# A nanobody against a TlpA family disulfide reductase

Our starting design is a 116-residue nanobody, modelled against a TlpA family protein disulfide reductase from Porticoccus sp. The target sequence may represent just one domain of that protein.

Target: MTKIASLFFGCSVLLLSACADREPTYPLLGGGEIRFSELQGKVVFINYWAEWCKPCRTEMPELNEVQKTLGDKVRVLAVNFDGIQGDQLAQQAKAMGIEFSILTEDPRSQFGVMPSGALPETLVIDQRGRFQKVLLGPQTVSGLEQVVTSLADDMDYPSGPGPNQ

Starting nanobody: EVQLVESGGGLVQAGGSLRLFCAASGFTFSSYPMAWLRQAPGKRREWVALITMYGKTYYADSVKDRFTISRDNAKNTVSLQMNSLKPEDTAIYFCARLTDKGPDLWGQGTQVTVSS

Structure prediction before any mutation:
Amino acid sequence: MTKIASLFFGCSVLLLSACADREPTYPLLGGGEIRFSELQGKVVFINYWAEWCKPCRTEMPELNEVQKTLGDKVRVLAVNFDGIQGDQLAQQAKAMGIEFSILTEDPRSQFGVMPSGALPETLVIDQRGRFQKVLLGPQTVSGLEQVVTSLADDMDYPSGPGPNQ
Amino acid sequence: EVQLVESGGGLVQAGGSLRLFCAASGFTFSSYPMAWLRQAPGKRREWVALITMYGKTYYADSVKDRFTISRDNAKNTVSLQMNSLKPEDTAIYFCARLTDKGPDLWGQGTQVTVSS
């Protein structure tokens, strides 16, 4: 048996190891996970909420409606601002009336976005996976439809204004 | 009365460490998220670190891995451990109580000066 066959198998193993570079995954409440690369083609709204946030509660029907009616163009994701987990997260999310997907890990660091210090806070990720802006306060179906429309119009243009605004 | 009082500021050389403290009184401390903000001369006040009432922390990118926010609900205190200090960290540091509308109570601030 020639030494060449052993070197060939070793090279194949190294090539497989070199392909192990992977982007972060984010678990979903209730099972499964996502990668943000899998959401390209859709505008992503990452909504930060807490049980003590009264206006967070008032916007949940609007966000539920956005996911239901714009689901081909949009992904709505909830993240608990307090960082609660497990049964407590499930109970609070149910009490809030959240009907869209809930992440159990915070993706904020992947986008380099500072918390505003106010809730509700909605991060807008464009169809190419780029952070665009933060929406502060309770959102509406019509407001989020306008964001989706504006990002479709801007697909061929540079991103929006800098962080100073 | 309801108040926040910062302490622990001072002059320190670059690369050094400092620990800030914020004492809260007059409200149910454990029911609020708490934060540290800072303001350098001629600049807007900016977020430094935030800790929720459940202990989740958030950091500005400029201080991440160098600063650590913590809280002690038994002592009604929030602390900021600042390591590997840089001249850019020179500012007045403020402790704040947060609501869903943002900060609604501030301390007087404590000066941190980092010399090169």

Every structure here is computed, and every change in binding is a prediction rather than a measurement. Residues are numbered sequentially along each chain, without an antibody numbering scheme.

The nanobody sits mostly on loops. Its CDR2 lies along the target's Phe81 to Ile84, with Tyr54 reaching target Gln88 and Lys56 pairing with target Asp106. Framework residue Trp47 meets the target's Pro115 to Gly117. Pro33 in CDR1 and Asp100 in CDR3 both rest against target Trp52.

## CDR3 and the end of CDR2

The first step is Tyr59Ser + Asp100Glu. Tyr59, in CDR2, only grazes target Met114. Asp100 lies against the target's Trp52, Cys53 and Pro55 and shares a backbone-to-backbone hydrogen bond with its Leu119. Introducing the pair raises the predicted affinity, and the variant becomes the best design so far.

Glu100 keeps those contacts and also leans on Leu119, while binder Trp47 picks up target Met114. Ser59 remains peripheral. The longer side chain at 100 may fill its site better, though the credit could belong to either mutation.

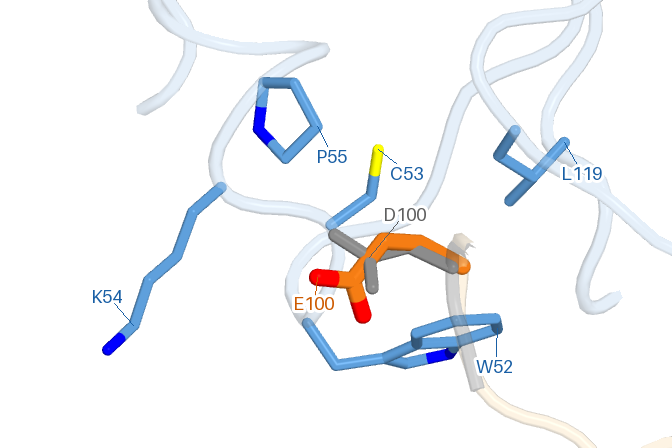
Asp100Glu near target Trp52, Cys53, Pro55 and Leu119, with the old side chain in gray, the new one in orange and the target's residues in blue. Each close-up shows one of several predicted models, with close polar atoms joined by dashes; the text goes by what most predictions agree on, which may be fewer bonds.

## CDR2 along the target's Phe81 loop

Next comes Tyr54Ile + Lys56Ser. Tyr54 covers target Asp82 and Ile84 and hydrogen-bonds to Gln88. Lys56 runs past target Asp82 and Gly83 to a salt bridge with Asp106. The prediction flags this pair as probably far looser than the best design so far.

The variant cannot be placed reliably on the target. Isoleucine has no hydroxyl and serine no charge, so giving up both polar links is a plausible cause.

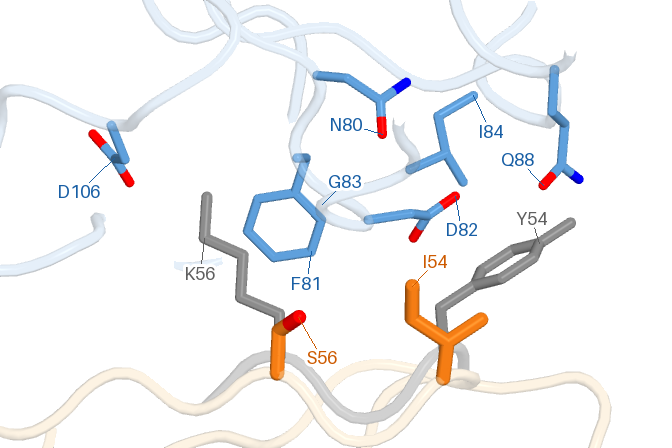
Tyr54Ile + Lys56Ser beside target Asp82, Gly83, Ile84, Gln88 and Asp106.

Tyr58His changes a CDR2 residue that hydrogen-bonds to the backbone of target Phe81 and now nestles among Phe81, Arg108 and Pro115. In simulations of the complex, this variant is predicted to bind less favorably than the best design so far.

His58 retains only Pro115. Its smaller ring seems too short to reach the backbone that the tyrosine bonds to.

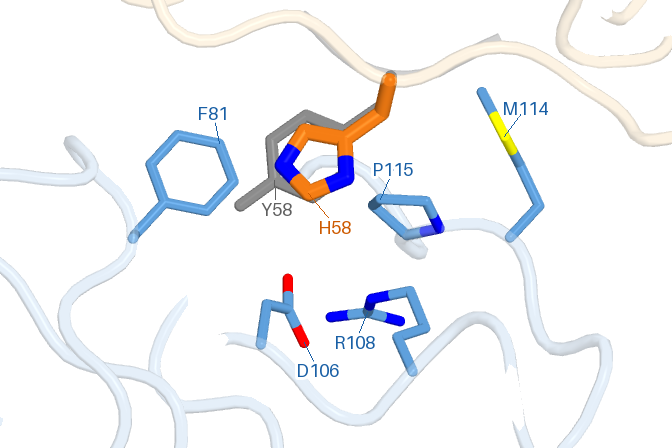
Tyr58His among target Phe81, Arg108 and Pro115.

Thr52Arg replaces a small CDR2 residue tucked against target Phe81 and Asp82, with a hydrogen bond to the Asp82 backbone. The variant is predicted to bind much worse.

No dependable binding position emerges. A positive charge might look attractive near an aspartate, but threonine's bond is to the backbone, and there is probably no room for a long side chain.

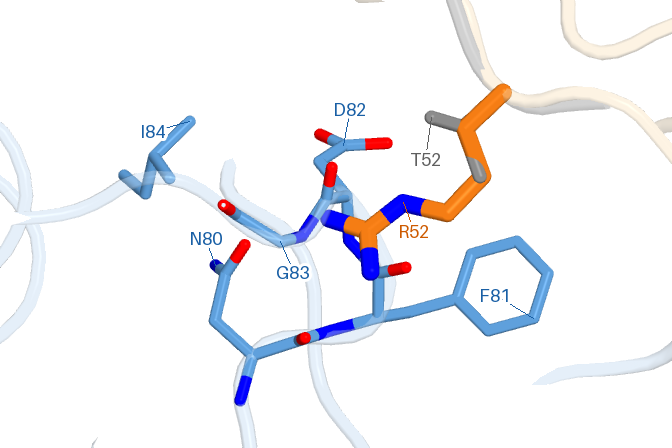
Thr52Arg laid onto the earlier design's pose, near target Phe81 and Asp82.

Pro33Val + Tyr58Met alters both the CDR1 contact with target Trp52 and the tyrosine bonded to target Phe81. Introducing these mutations sharply lowers the predicted affinity.

Val33 keeps Trp52 and adds Phe81. Met58 touches Phe81 and Pro115 but loses Arg108 and the hydrogen bond. That missing bond is a likely contributor, although losing proline's rigidity could also matter.

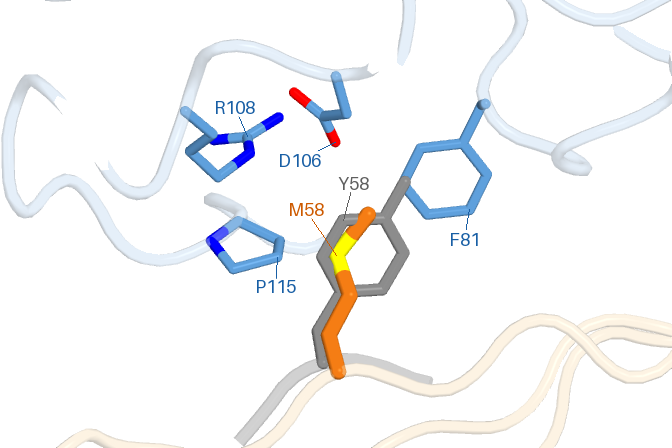
Tyr58Met among target Phe81, Arg108 and Pro115.

## CDR3 beside the target's Ala118

Lys101Arg swaps a CDR3 residue that only brushes target Gly117 and Ala118. Its predicted binding is about indistinguishable from that of the best design so far, which keeps its lysine.

Arg101 is just as marginal. Exchanging one long, positive side chain for another at the rim apparently changes little.

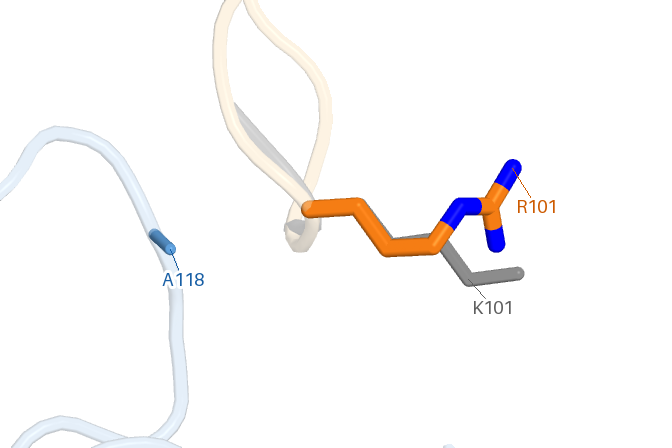
Lys101Arg next to target Ala118.

## The site between the target's Phe81 and Pro115

Tyr58Lys puts a flexible, charged chain in place of the ring that meets target Phe81, Arg108 and Pro115. In simulations, the variant's computed binding is far less favorable than that of the best design so far.

The modelled complex is too uncertain to read contacts from. Lysine lacks the ring's flat surface and could bring a positive charge close to Arg108.

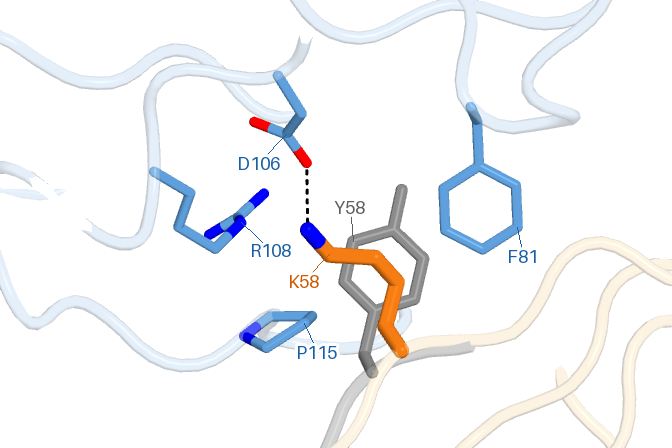
Tyr58Lys near target Phe81, Asp106, Arg108 and Pro115.

Tyr58Pro replaces the same ring, and its bond to target Phe81, with a compact residue. This variant probably binds much worse, according to the prediction.

Its placement is also unresolved. Proline has neither tyrosine's reach nor its hydroxyl, and it may distort the binder's backbone.

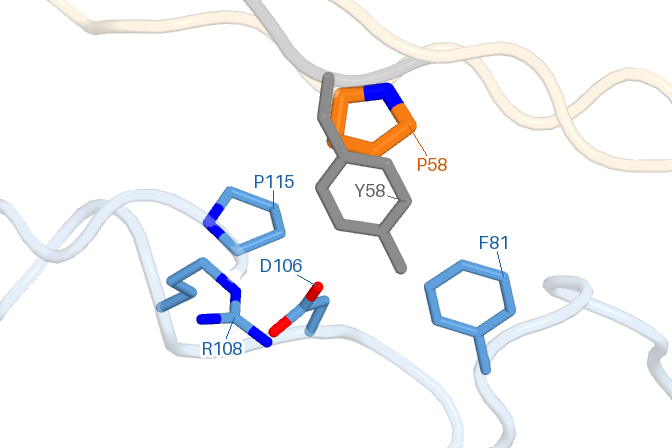
Tyr58Pro near target Phe81, Arg108 and Pro115.

Tyr58Arg + Glu100Trp changes that tyrosine along with the glutamate lying on target Trp52, Cys53, Pro55 and Leu119. Introducing both greatly reduces the predicted affinity.

Arg58 hydrogen-bonds to the backbone of target Asn80 and Phe81 and forms a salt bridge with Asp106, while binder Lys56 loses its own bridge to that aspartate. Arg58 also gives up Arg108 and Pro115, and binder Pro33 gains Phe81. Trp100 keeps the backbone bond to Leu119 but no longer rests against it. The new polar links may simply displace better interactions, though neither mutation is tested alone.

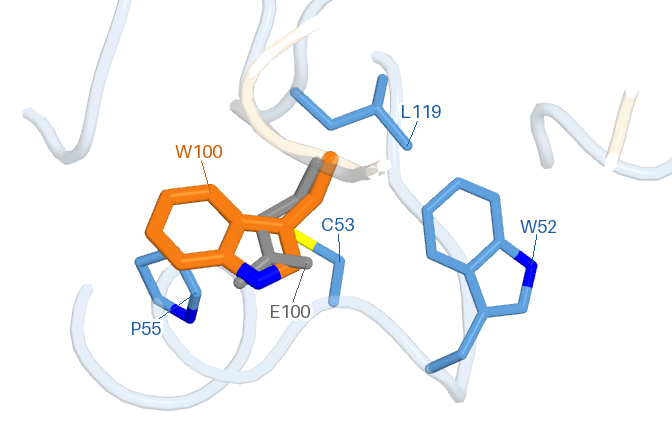
Glu100Trp beside target Trp52, Cys53, Pro55 and Leu119.

## The CDR3 backbone and its neighbors

Gly102Arg adds a side chain where CDR3 makes a backbone-to-backbone hydrogen bond with target Gly117. The prediction flags the variant as probably much looser than the best design so far.

It finds no convincing seat on the target. Glycine lets backbones approach closely and adopts angles that other residues find costly, and arginine could spoil either advantage.

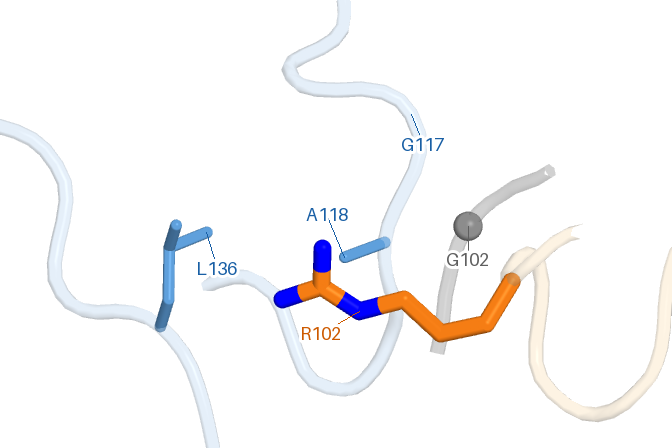
Gly102Arg near target Gly117, Ala118 and Leu136.

Tyr58Phe + Glu100Leu removes the hydroxyl from the ring beside target Phe81 and the charge from the residue beside target Trp52 and Pro55. In simulations, this variant is predicted to bind far less favorably.

No trustworthy complex results. Phenylalanine cannot make tyrosine's side-chain hydrogen bond, which fits the other results at 58, but the branched leucine may share the blame.

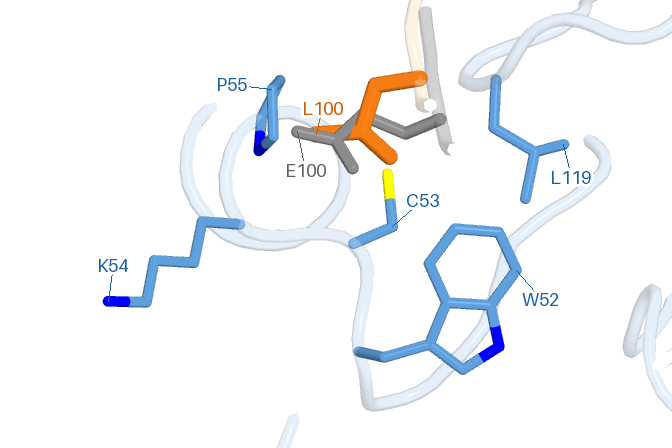
Glu100Leu beside target Trp52, Cys53, Pro55 and Leu119.

## Around the target's Trp52 and Phe81

Pro33Glu + Leu50Arg replaces CDR1's contact with target Trp52 and a CDR2 leucine that touches target Phe81. The variant is expected to bind much worse.

Its position on the target is uncertain. Both mutations put charges against aromatic surfaces, where shedding water is probably costly.

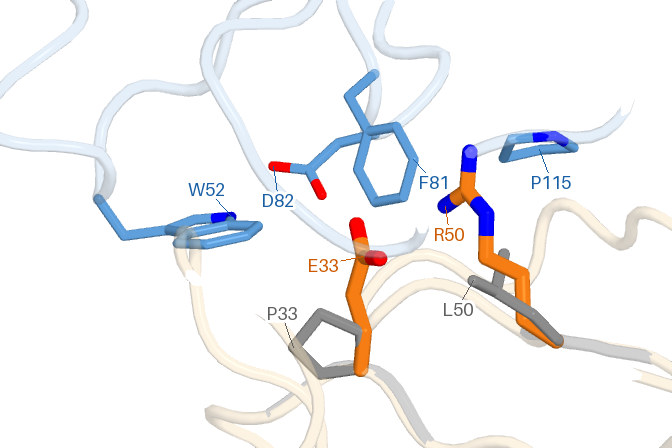
Leu50Arg + Pro33Glu laid onto the earlier design's pose, near target Trp52, Phe81, Asp82 and Pro115.

Leu50Phe + Tyr54Phe enlarges that leucine and trims the tyrosine that covers target Asp82 and Ile84 and bonds to Gln88. Introducing the pair lowers the predicted affinity substantially.

Phe50 trades Phe81 for the target's Met114, Pro115 and Gly117. Phe54 stays on Asp82 and Ile84 but loses the Gln88 bond. The missing hydroxyl, a rigid ring at 50, or both could be responsible.

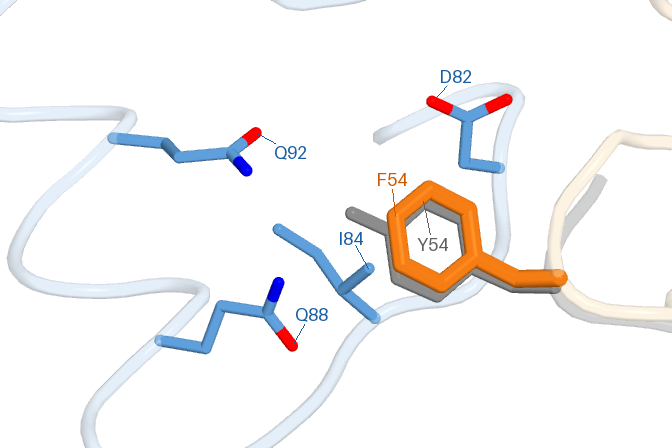
Tyr54Phe near target Asp82, Ile84, Gln88 and Gln92.

Glu100Tyr changes only the CDR3 residue on target Trp52, Cys53, Pro55 and Leu119. The prediction flags it as probably tighter, and it takes over as the best design so far.

Tyr100 keeps the first three partners and the backbone bond to Leu119, though it no longer leans on that leucine. With no new partner, the contacts alone do not explain the gain. An uncharged ring may suit tryptophan and proline better than a carboxylate does. Trp100 and Leu100 each came with a mutation at 58, so their results do not settle the question.

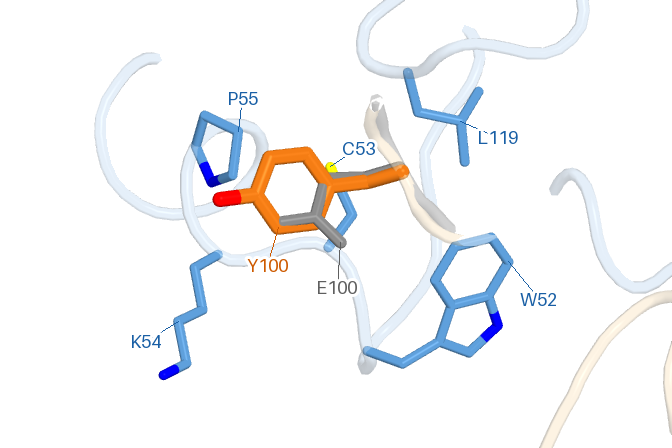
Glu100Tyr beside target Trp52, Cys53, Pro55 and Leu119.

## CDR2 between the target's loops

Thr52Lys revisits the threonine that touches target Phe81 and bonds to the Asp82 backbone. In the modelled complex, the variant is expected to bind far less favorably than the best design so far.

As with arginine, no reliable arrangement appears. Both results suggest a tight space that suits a short, polar side chain.

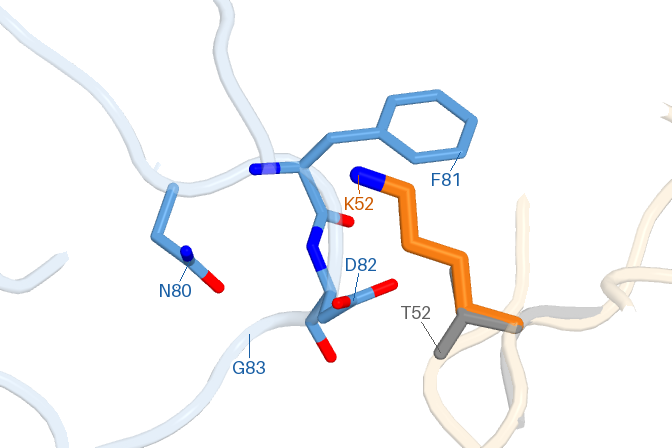
Thr52Lys laid onto the earlier design's pose, near target Phe81, Asp82 and Gly83.

Leu50Met + Met53Ser changes the leucine on target Phe81 and a CDR2 methionine on target Trp52. The variant is predicted to bind better and becomes the best design so far.

Met50 shifts to the target's Met114, Pro115 and Gly117, while Ser53 leaves Trp52 and just skims Asp82. Phe50 reached the same residues in a variant that fared poorly, so reaching them is no guarantee. Flexible methionine may fit more comfortably, or the smaller residue at 53 may be what helps.

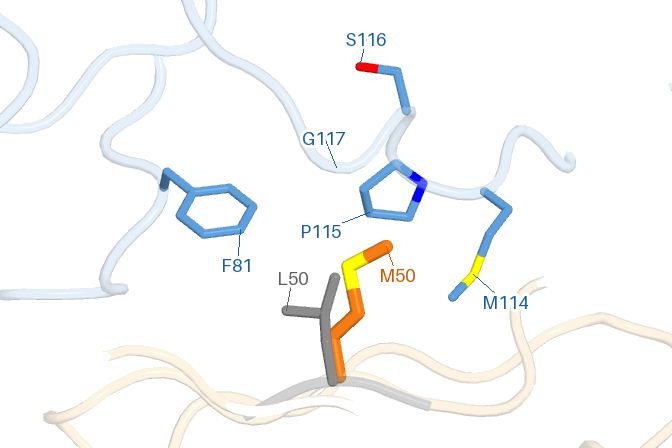
Leu50Met among target Phe81, Met114, Pro115 and Gly117.

Tyr54Lys + Tyr100Lys replaces the binder's ring on target Asp82, Ile84 and Gln88 and its ring on target Trp52, Cys53 and Pro55. Introducing the two lysines cuts the predicted affinity steeply.

Binder Lys54 keeps only Asp82, and Lys100 loses Cys53 while retaining its backbone bond. Binder Met50 gains Phe81, but Thr52 loses its bond to the Asp82 backbone. Thin, charged chains probably cover these surfaces poorly, and the change seems to spread through CDR2.

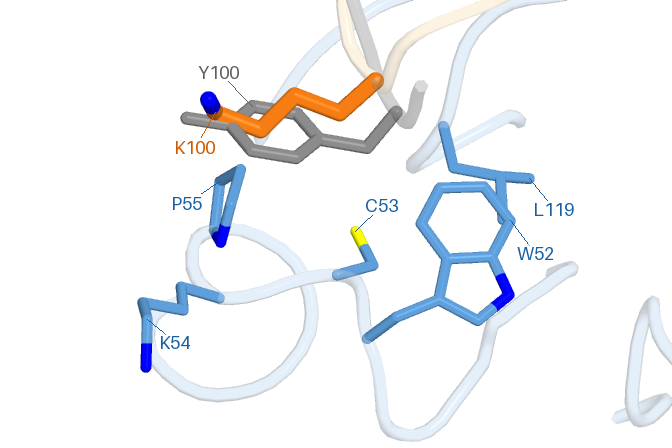
Tyr100Lys beside target Trp52, Cys53, Lys54, Pro55 and Leu119.

## What this target wants

The best design overall carries Leu50Met + Met53Ser + Tyr59Ser + Asp100Tyr. It is predicted to bind far better than the start, with a confidently modelled interface.

Final nanobody: EVQLVESGGGLVQAGGSLRLFCAASGFTFSSYPMAWLRQAPGKRREWVAMITSYGKTYSADSVKDRFTISRDNAKNTVSLQMNSLKPEDTAIYFCARLTYKGPDLWGQGTQVTVSS

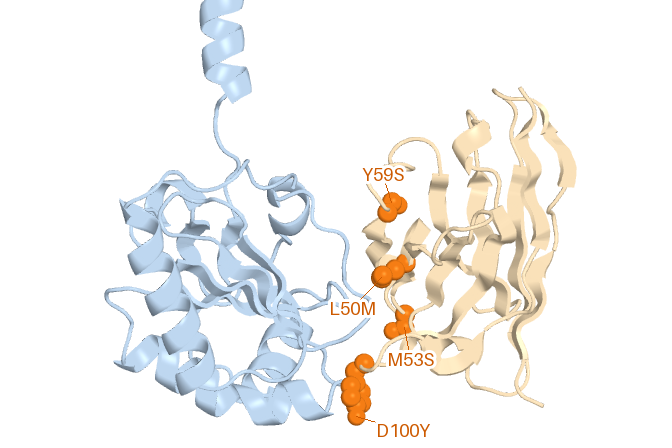
The final complex, with the target in pale blue, the binder in pale orange and the side chains that differ from the start as orange spheres.

The predictions favor a CDR2 that keeps its precise polar links. Binder position 58 wants tyrosine, with its ring near target Pro115 and its hydrogen bond to the Phe81 backbone, and position 52 wants a small residue like threonine against the Asp82 backbone. Tyr54 bonding to target Gln88 and Lys56 pairing with target Asp106 also look worth keeping, although they were only changed in pairs.

In CDR3, the predictions favor tyrosine at 100 against target Trp52 and Pro55, and glycine at 102 for the close approach to target Gly117. Position 101 accepts lysine or arginine. Nonpolar residues complete the interface: Pro33 on target Trp52, and Trp47 and Met50 (the latter gained together with Ser53) along the target's Met114 to Gly117.

The changes to avoid, by these predictions, are long charged side chains at 52, 58 or 102, new charges against the target's aromatic residues, and swaps that strip the hydroxyl from Tyr54 or Tyr58.